Side-chain recognition of a STAS domain by a minibinder

The target is a STAS domain-containing protein from Oceanospirillales.

Target sequence: MNTVEVTAPGKIALKGAVDVDTAAELEVAGMALIDSQVSPLWEVDLSAVTRADSAALALLLSWMRDAGNKQIGLTFTGFPDELMALAGVCGVDSLLPMA

Starting binder sequence: SEEELSRQLEYLIKVYEAFLNIRGFSPEEVEEAVRELRELAEELISSGVVSDFPEIARELRKRFEKFIQ

Backbone model:
């Protein structure tokens, strides 16, 4: 099972598999949550992500782009090692705002 | 599968598109880079010489890095 949920004011969590099969719905749902609440800064907790591929990276960067266009800051916590390794392979790890 | 590989590469190209947008590249520059990356991915898949995601991703990164230098 995979979800994105508000877990506290200004905090969302991704849980479960984030991959080519699940990312599109999670992207839309997560951005809708960020849009639904007024906060200049959101923490994105990734500690419960169990599987991630390039679609997960695309989701995270899309959130950064869209939030940035609205002057909303994002930080990531609990970043999975496999996803960080993938970000490194792709050359985009320096862009990621880690908490 | 080849279908899953192709879908992952589509998302990788979206990663680079988002990267360029975050960094403030013009729409024209972003479109050119995406076109080049998509063409390279298609060439690598069709050639059969490079057939797994990490290998193709490394080639796309090399082309991307040349674009932003």
């Amino acid at each position: 099972m995979n979800t994105v949920e508000v877990t506290a004011p200004g905090k969302i969590a991704l849980k479960g598999a984030v991959d080519v099969d699940t990312a599109a719905e999670l992207e839309v749902a997560g951005m809708a949550l960020i849009d639904s609440q007024v906060s200049p800064l959101w923490e994105v907790d990734l500690s419960a992500v169990t599987r991630a591929d390039s679609a997960a990276l695309a989701l995270l960067l899309s959130w950064m782009r869209d939030a940035g266009n609205k002057q909303i800051g994002l930080t990531f916590t609990g970043f999975p090692d496999e996803l960080m390794a993938l970000a490194g392979v792709c050359g985009v790890d320096s862009l990621l705002p880690m908490a | 599968s080849e279908e899953e590989l192709s879908r992952q590469l589509e998302y990788l190209i979206k990663v680079y598109e988002a990267f360029l947008n975050i960094r403030g590249f013009s729409p024209e520059e972003v479109e050119e880079a995406v076109r080049e990356l998509r063409e390279l991915a298609e060439e690598l898949i069709s050639s059969g010489v490079v057939s797994d995601f990490p290998e193709i991703a490394r080639e796309l990164r090399k082309r991307f890095e040349k674009f932003i230098q």

Every structure here, and every conclusion about binding, is computed rather than measured.

(1) The predicted consequence of editing the starting binder, the initial template, with p.Arg7Val and p.Phe19Ile is a loss in complex formation. Both sites lie in helix 1. Val7 still touches target Val20 but cannot reproduce arginine's hydrogen bond to that residue's backbone or its salt bridge to target Asp21, a plausible cost. Ile19 keeps phenylalanine's hydrophobic partners, target Val92 and Leu95, and adds Leu61.

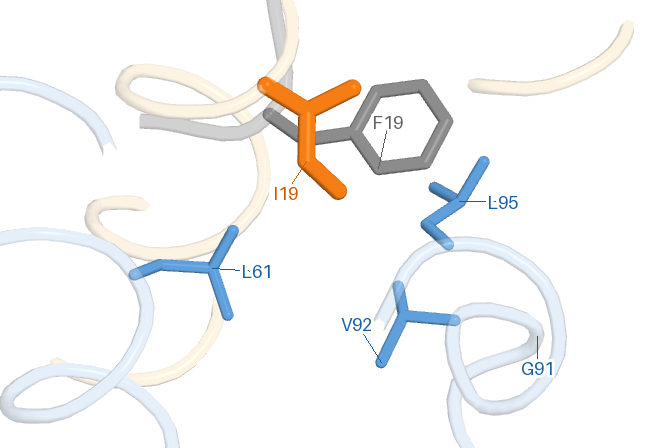
Binder edit p.Phe19Ile (old side chain gray, new orange) beside target Leu61, Val92 and Leu95 (blue). Dashes in these pictures mark polar contacts in a single prediction; some don't hold up in repeat predictions, and the text doesn't count them.

(2) The variant with p.Tyr16Leu, p.Asn21Asp and p.Phe53Met is predicted to bind much worse. Leu16 lacks the hydroxyl for tyrosine's hydrogen bond to the backbone of target Cys90, and loses target Val92. In helix 3, Met53 gives up the ring's packing against target Ser54 and Leu86. These losses seem to outweigh a new salt bridge from Asp21 to target Arg65.

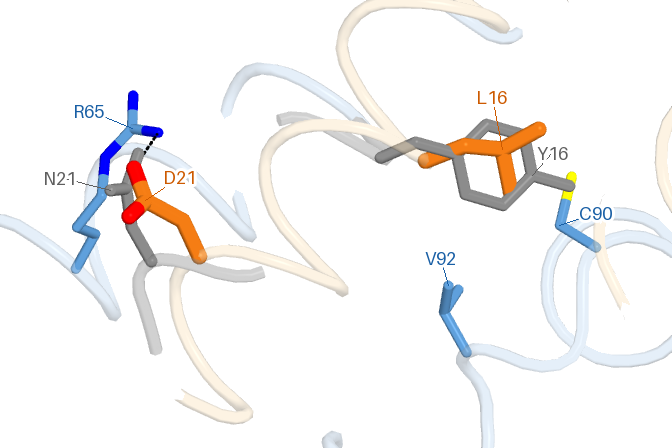
Edits p.Tyr16Leu and p.Asn21Asp with target Arg65, Cys90 and Val92.

(3) The mutant carrying p.Lys14Met, p.Phe53Met and p.Arg61Val is classed by prediction as strongly affinity-reducing. Binder position 14 only grazes target Ala58 with either side chain, and Met53 again sheds the ring's packing. In helix 3, Arg61 donates hydrogen bonds to the backbone of target Gly88 and Val89; short, nonpolar valine cannot, and retains only contact with target Cys90.

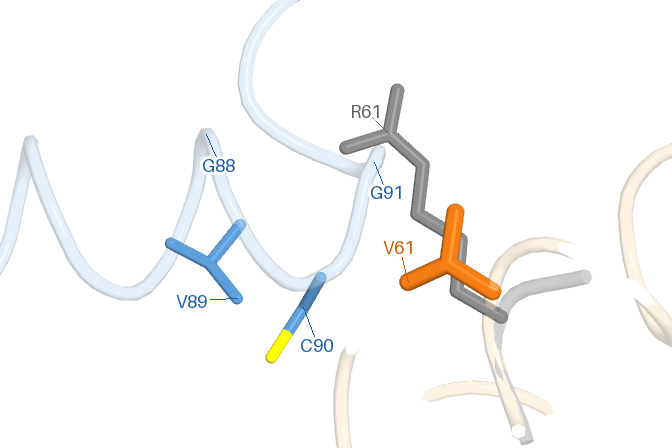
Edit p.Arg61Val with target Gly88, Val89, Cys90 and Gly91.

(4) For p.Gln8Asn, p.Tyr11Ser and p.Leu12His, the computed effect on complex formation is a large loss. The shorter Asn8 abandons glutamine's contacts with target Val20, Asp53 and Ser54. Tyr11 spans target Val20, Ser54, Ala55 and Ala58, whereas serine reaches only Ser54 and Ala55. His12 gains a hydrogen bond to target Ser54, apparently too little to offset the lost packing.

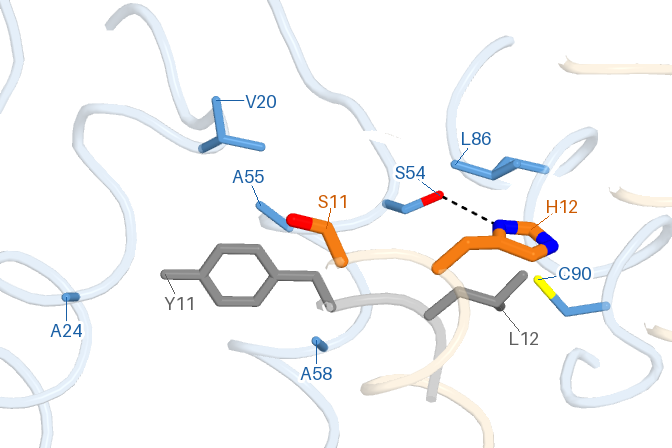
Edits p.Tyr11Ser and p.Leu12His with target Val20, Ser54, Ala55, Ala58 and Cys90.

(5) With p.Val15Ile and p.Phe19Asn, the binder is expected to hold the target far less well. Ile15 adds target Ser54 and Leu61 to valine's partners, Leu57, Ala58 and Val92. Asn19 stays against target Val92 and Leu95, where its polar amide may pay for losing water. Either that or crowding by isoleucine could be responsible.

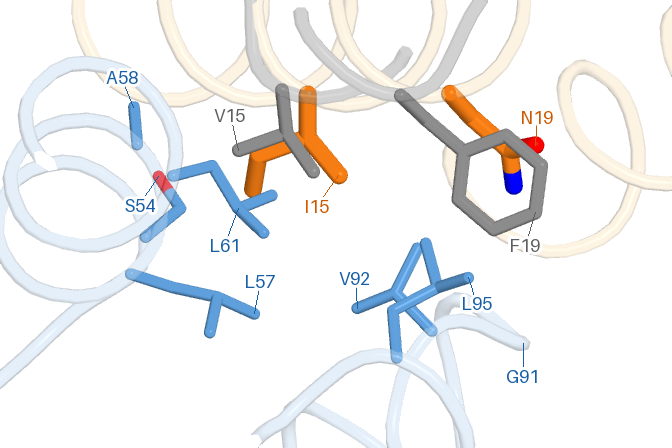
Edits p.Val15Ile and p.Phe19Asn with target Leu57, Ala58, Leu61, Val92 and Leu95.

(6) Prediction places the p.Ala18Leu and p.Asn21Gln mutant in the affinity-enhancing class. Late in helix 1, Ala18 touches only target Leu61, while leucine also reaches Ala58, Ser62 and Arg65, suggesting that it fills vacant space. Glutamine, longer than asparagine, adds a hydrogen bond to the existing contact with target Arg65. Either edit may contribute, and both enter the template.

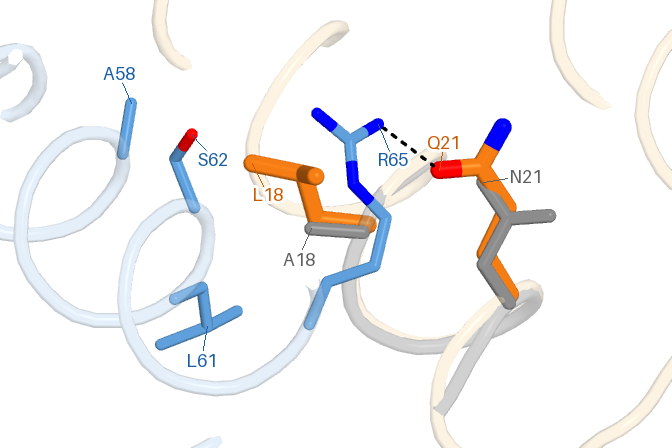
Edits p.Ala18Leu and p.Asn21Gln with target Ala58, Leu61, Ser62 and Arg65.

(7) Together, p.Val15Ala, p.Phe19Ala and p.Val50Pro make no clear difference to predicted complex formation. Ala15 keeps only target Ala58, Ala19 scarcely reaches target Leu95, and loop position 50 has no lasting target contact before or after. The contacts do not explain why so much lost packing is tolerated. The template is unchanged.

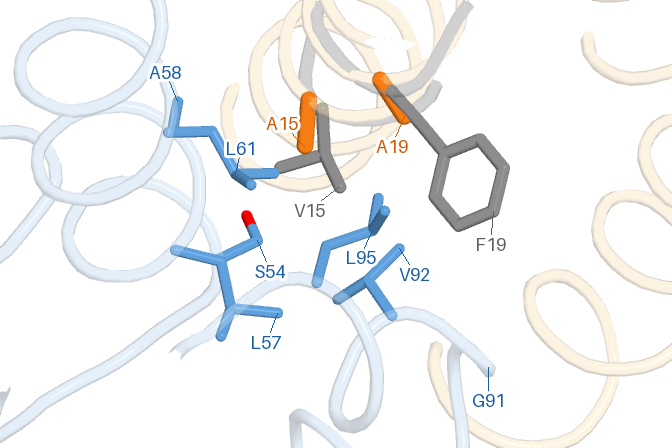
Edits p.Val15Ala and p.Phe19Ala with target Leu57, Ala58, Val92 and Leu95.

(8) The variant combining p.Arg7Met, p.Gln8Leu and p.Phe53Arg binds worse in the model. Met7 touches target Val20 but forfeits the hydrogen bond and the salt bridge to target Asp21. Leu8 loses target Val20 and Asp53 and the backbone hydrogen bond to Ser54. Arg53 makes no lasting contact, though Phe53 itself only brushes target Ser54 in this template. The likelier cost is therefore at the start of helix 1.

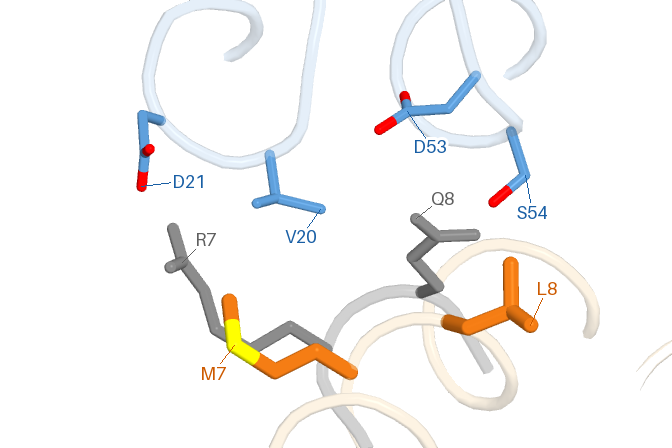
Edits p.Arg7Met and p.Gln8Leu with target Val20, Asp21, Asp53 and Ser54.

(9) The mutant with p.Phe19Tyr, p.Arg23Leu and p.Pro54Glu is computed to be affinity-enhancing. Tyr19 preserves aromatic packing on target Val92 and Leu95, Leu23 relinquishes arginine's contact with target Leu95, and Glu54 touches target Val89, which proline does not. Replacing proline might also steady helix 3, but the contacts offer no clear explanation. All three edits join the template.

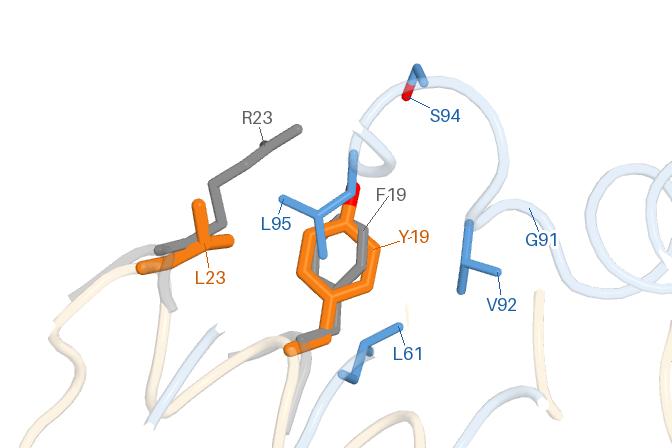
Edits p.Phe19Tyr and p.Arg23Leu with target Val92, Ser94 and Leu95.

(10) The modelled result of p.Tyr11His, p.Phe53Tyr and p.Arg61Lys is a large loss in complex formation. His11 falls short of target Ala58, and Tyr53 loosens the contact with target Leu86. Lys61 keeps the positive charge but loses the hydrogen bonds to target Gly88 and Val89, hinting that arginine's branched tip matters. Binder Arg7 also loses its polar contacts.

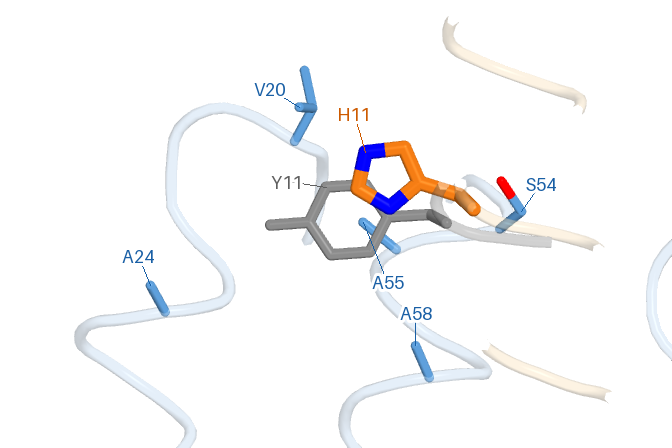
Edit p.Tyr11His with target Val20, Ser54, Ala55 and Ala58.

(11) Weaker binding is predicted for the variant with p.Val15Ile, p.Gln21Met and p.Arg61Glu. Ile15 adds contact with target Ser54, while Met21 stays on target Arg65 without glutamine's hydrogen bond. Glu61 cannot donate hydrogen bonds to backbone carbonyls and only skims target Val89, Cys90 and Gly91. The lost polar contacts are a reasonable explanation.

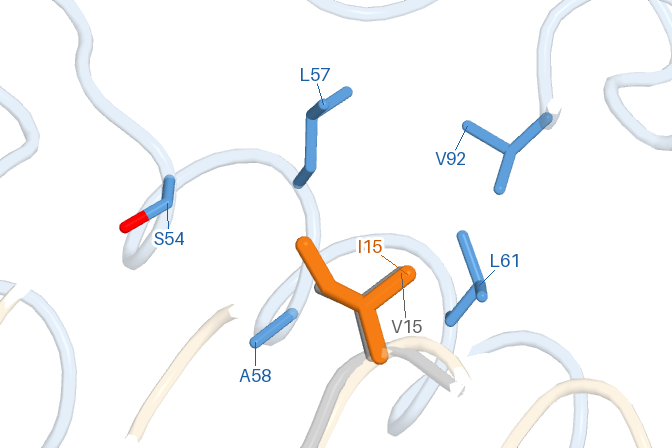
Edit p.Val15Ile with target Ser54, Leu57 and Ala58.

(12) The computed classification of p.Tyr11Arg, p.Lys14Leu and p.Ala57Ser is strongly affinity-reducing. Arg11 loses target Ser54 and Ala58, and neighbouring binder Arg7 disengages from target Val20 and Asp21, perhaps through charge repulsion. Leu14 removes a positive charge near target Arg65 and touches Ala58, without rescuing the variant. Binder position 57 remains marginal to target Val89.

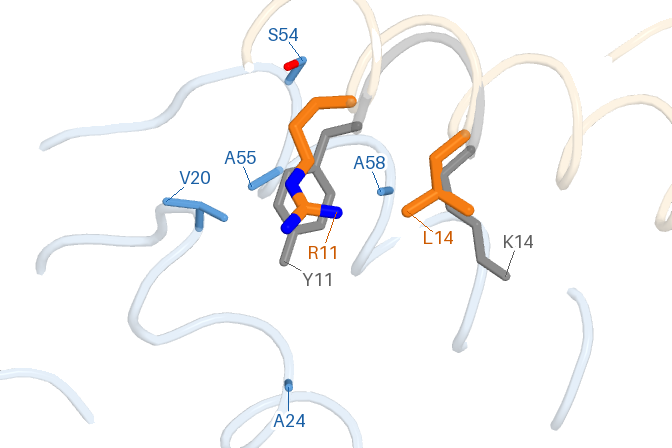
Edits p.Tyr11Arg and p.Lys14Leu with target Val20, Ser54, Ala55 and Ala58.

(13) Complex formation shows a predicted loss with p.Tyr11Lys, p.Leu12Val and p.Tyr19Leu. Val12 keeps target Cys90, and Leu19 keeps target Val92 and Leu95 while adding Leu61. Lys11 misses target Ala58, as does every replacement tried there, which suggests that tyrosine's broad ring suits this patch of small side chains.

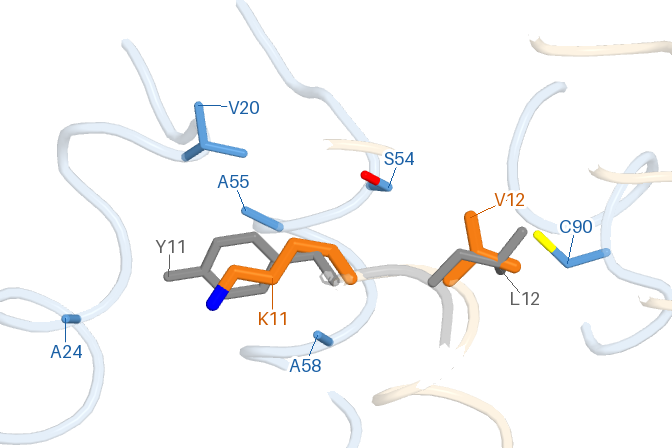
Edits p.Tyr11Lys and p.Leu12Val with target Val20, Ser54, Ala55, Ala58 and Cys90.

(14) The variant bearing p.Val15Ala, p.Tyr19Phe and p.Ile22Ala is expected to bind less well. Ala15 loses target Leu57, and Phe19 has the same partners as tyrosine. Ala22 retains target Leu95 but gives up Leu61, Met64 and Arg65. Since Ala15 is tolerated in variant 7, the loss of isoleucine's bulk is a likely, though unisolated, cause.

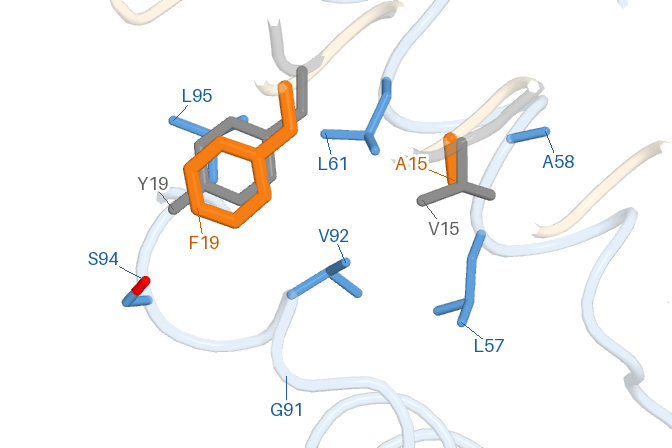
Edits p.Val15Ala and p.Tyr19Phe with target Leu57, Ala58, Val92 and Leu95.

(15) The mutant with p.Glu4Arg, p.Val50Leu and p.Ser51Thr falls in the predicted affinity-enhancing class. Early in helix 1, Glu4 has no lasting target contact, whereas arginine forms salt bridges with target Asp19 and Asp21 and lies against Val20. Loop positions 50 and 51 stay off the target, although nearby binder Phe53 gains target Ser54 and Cys90. Charge complementarity is the simplest inference, and all three edits pass into the template.

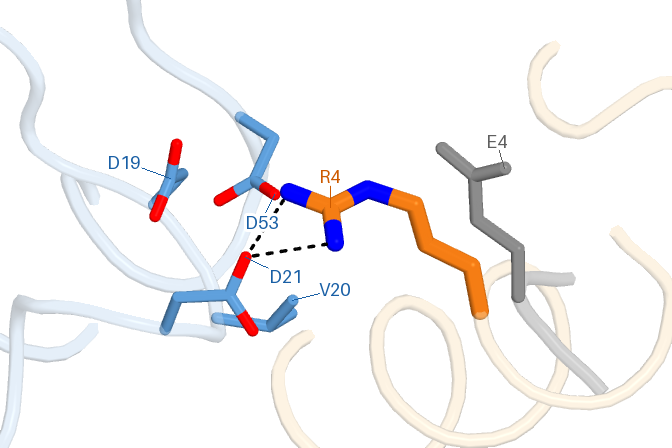
Edit p.Glu4Arg with target Asp19, Val20 and Asp21.

(16) The computed consequence of p.Val15Thr, p.Tyr19Lys and p.Phe53Met for complex formation is a loss. Thr15 brings a hydroxyl to the nonpolar target Leu57, Ala58 and Leu61. Lys19 gains a hydrogen bond to the backbone of target Gly91 but sets a charge near Val92 and Leu95. Met53 loses target Leu86 and Cys90. Each edit plausibly weakens the hydrophobic match.

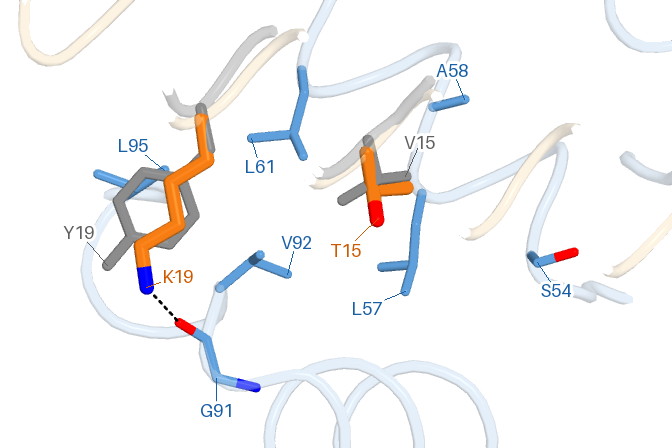
Edits p.Val15Thr and p.Tyr19Lys with target Leu57, Ala58, Gly91, Val92 and Leu95.

The best design overall is variant 15, which also carries the edits of variants 6 and 9. It has a confidently modelled interface and is predicted to bind far better than the starting binder.

Final binder sequence: SEERLSRQLEYLIKVYELYLQILGFSPEEVEEAVRELRELAEELISSGVLTDFEEIARELRKRFEKFIQ

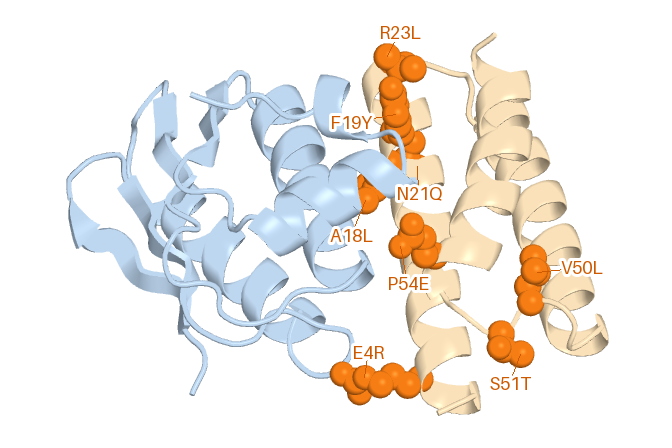
The final complex, with the target pale blue, the binder pale orange and side chains that differ from the start as orange spheres.

Because the edits come in groups, each preference is an inference. The predictions favor a first helix with a positively charged start and a hydrophobic face. Arginines at binder positions 4 and 7 meet the acidic target loop from Asp19 to Asp21, supported by Gln8 against target Asp53 and Ser54. Tyr11 covers target Val20, Ser54, Ala55 and Ala58. Leu18 and Ile22 supply aliphatic bulk around target Leu61, and Gln21 hydrogen-bonds to target Arg65. Positions 15 and 19 are less clear-cut: valine and tyrosine are retained, yet one variant tolerates alanine at both.

Around target Cys90, the predictions favor binder Leu12 and Phe53 for packing, with Tyr16 and Arg61 donating hydrogen bonds to the target backbone from Gly88 to Cys90. They disfavor variants that strip these donors or Arg7, replace the rings at binder positions 11 and 53, shrink Ile22, or put asparagine or lysine against target Val92 and Leu95. An added contact does not reliably compensate for such changes.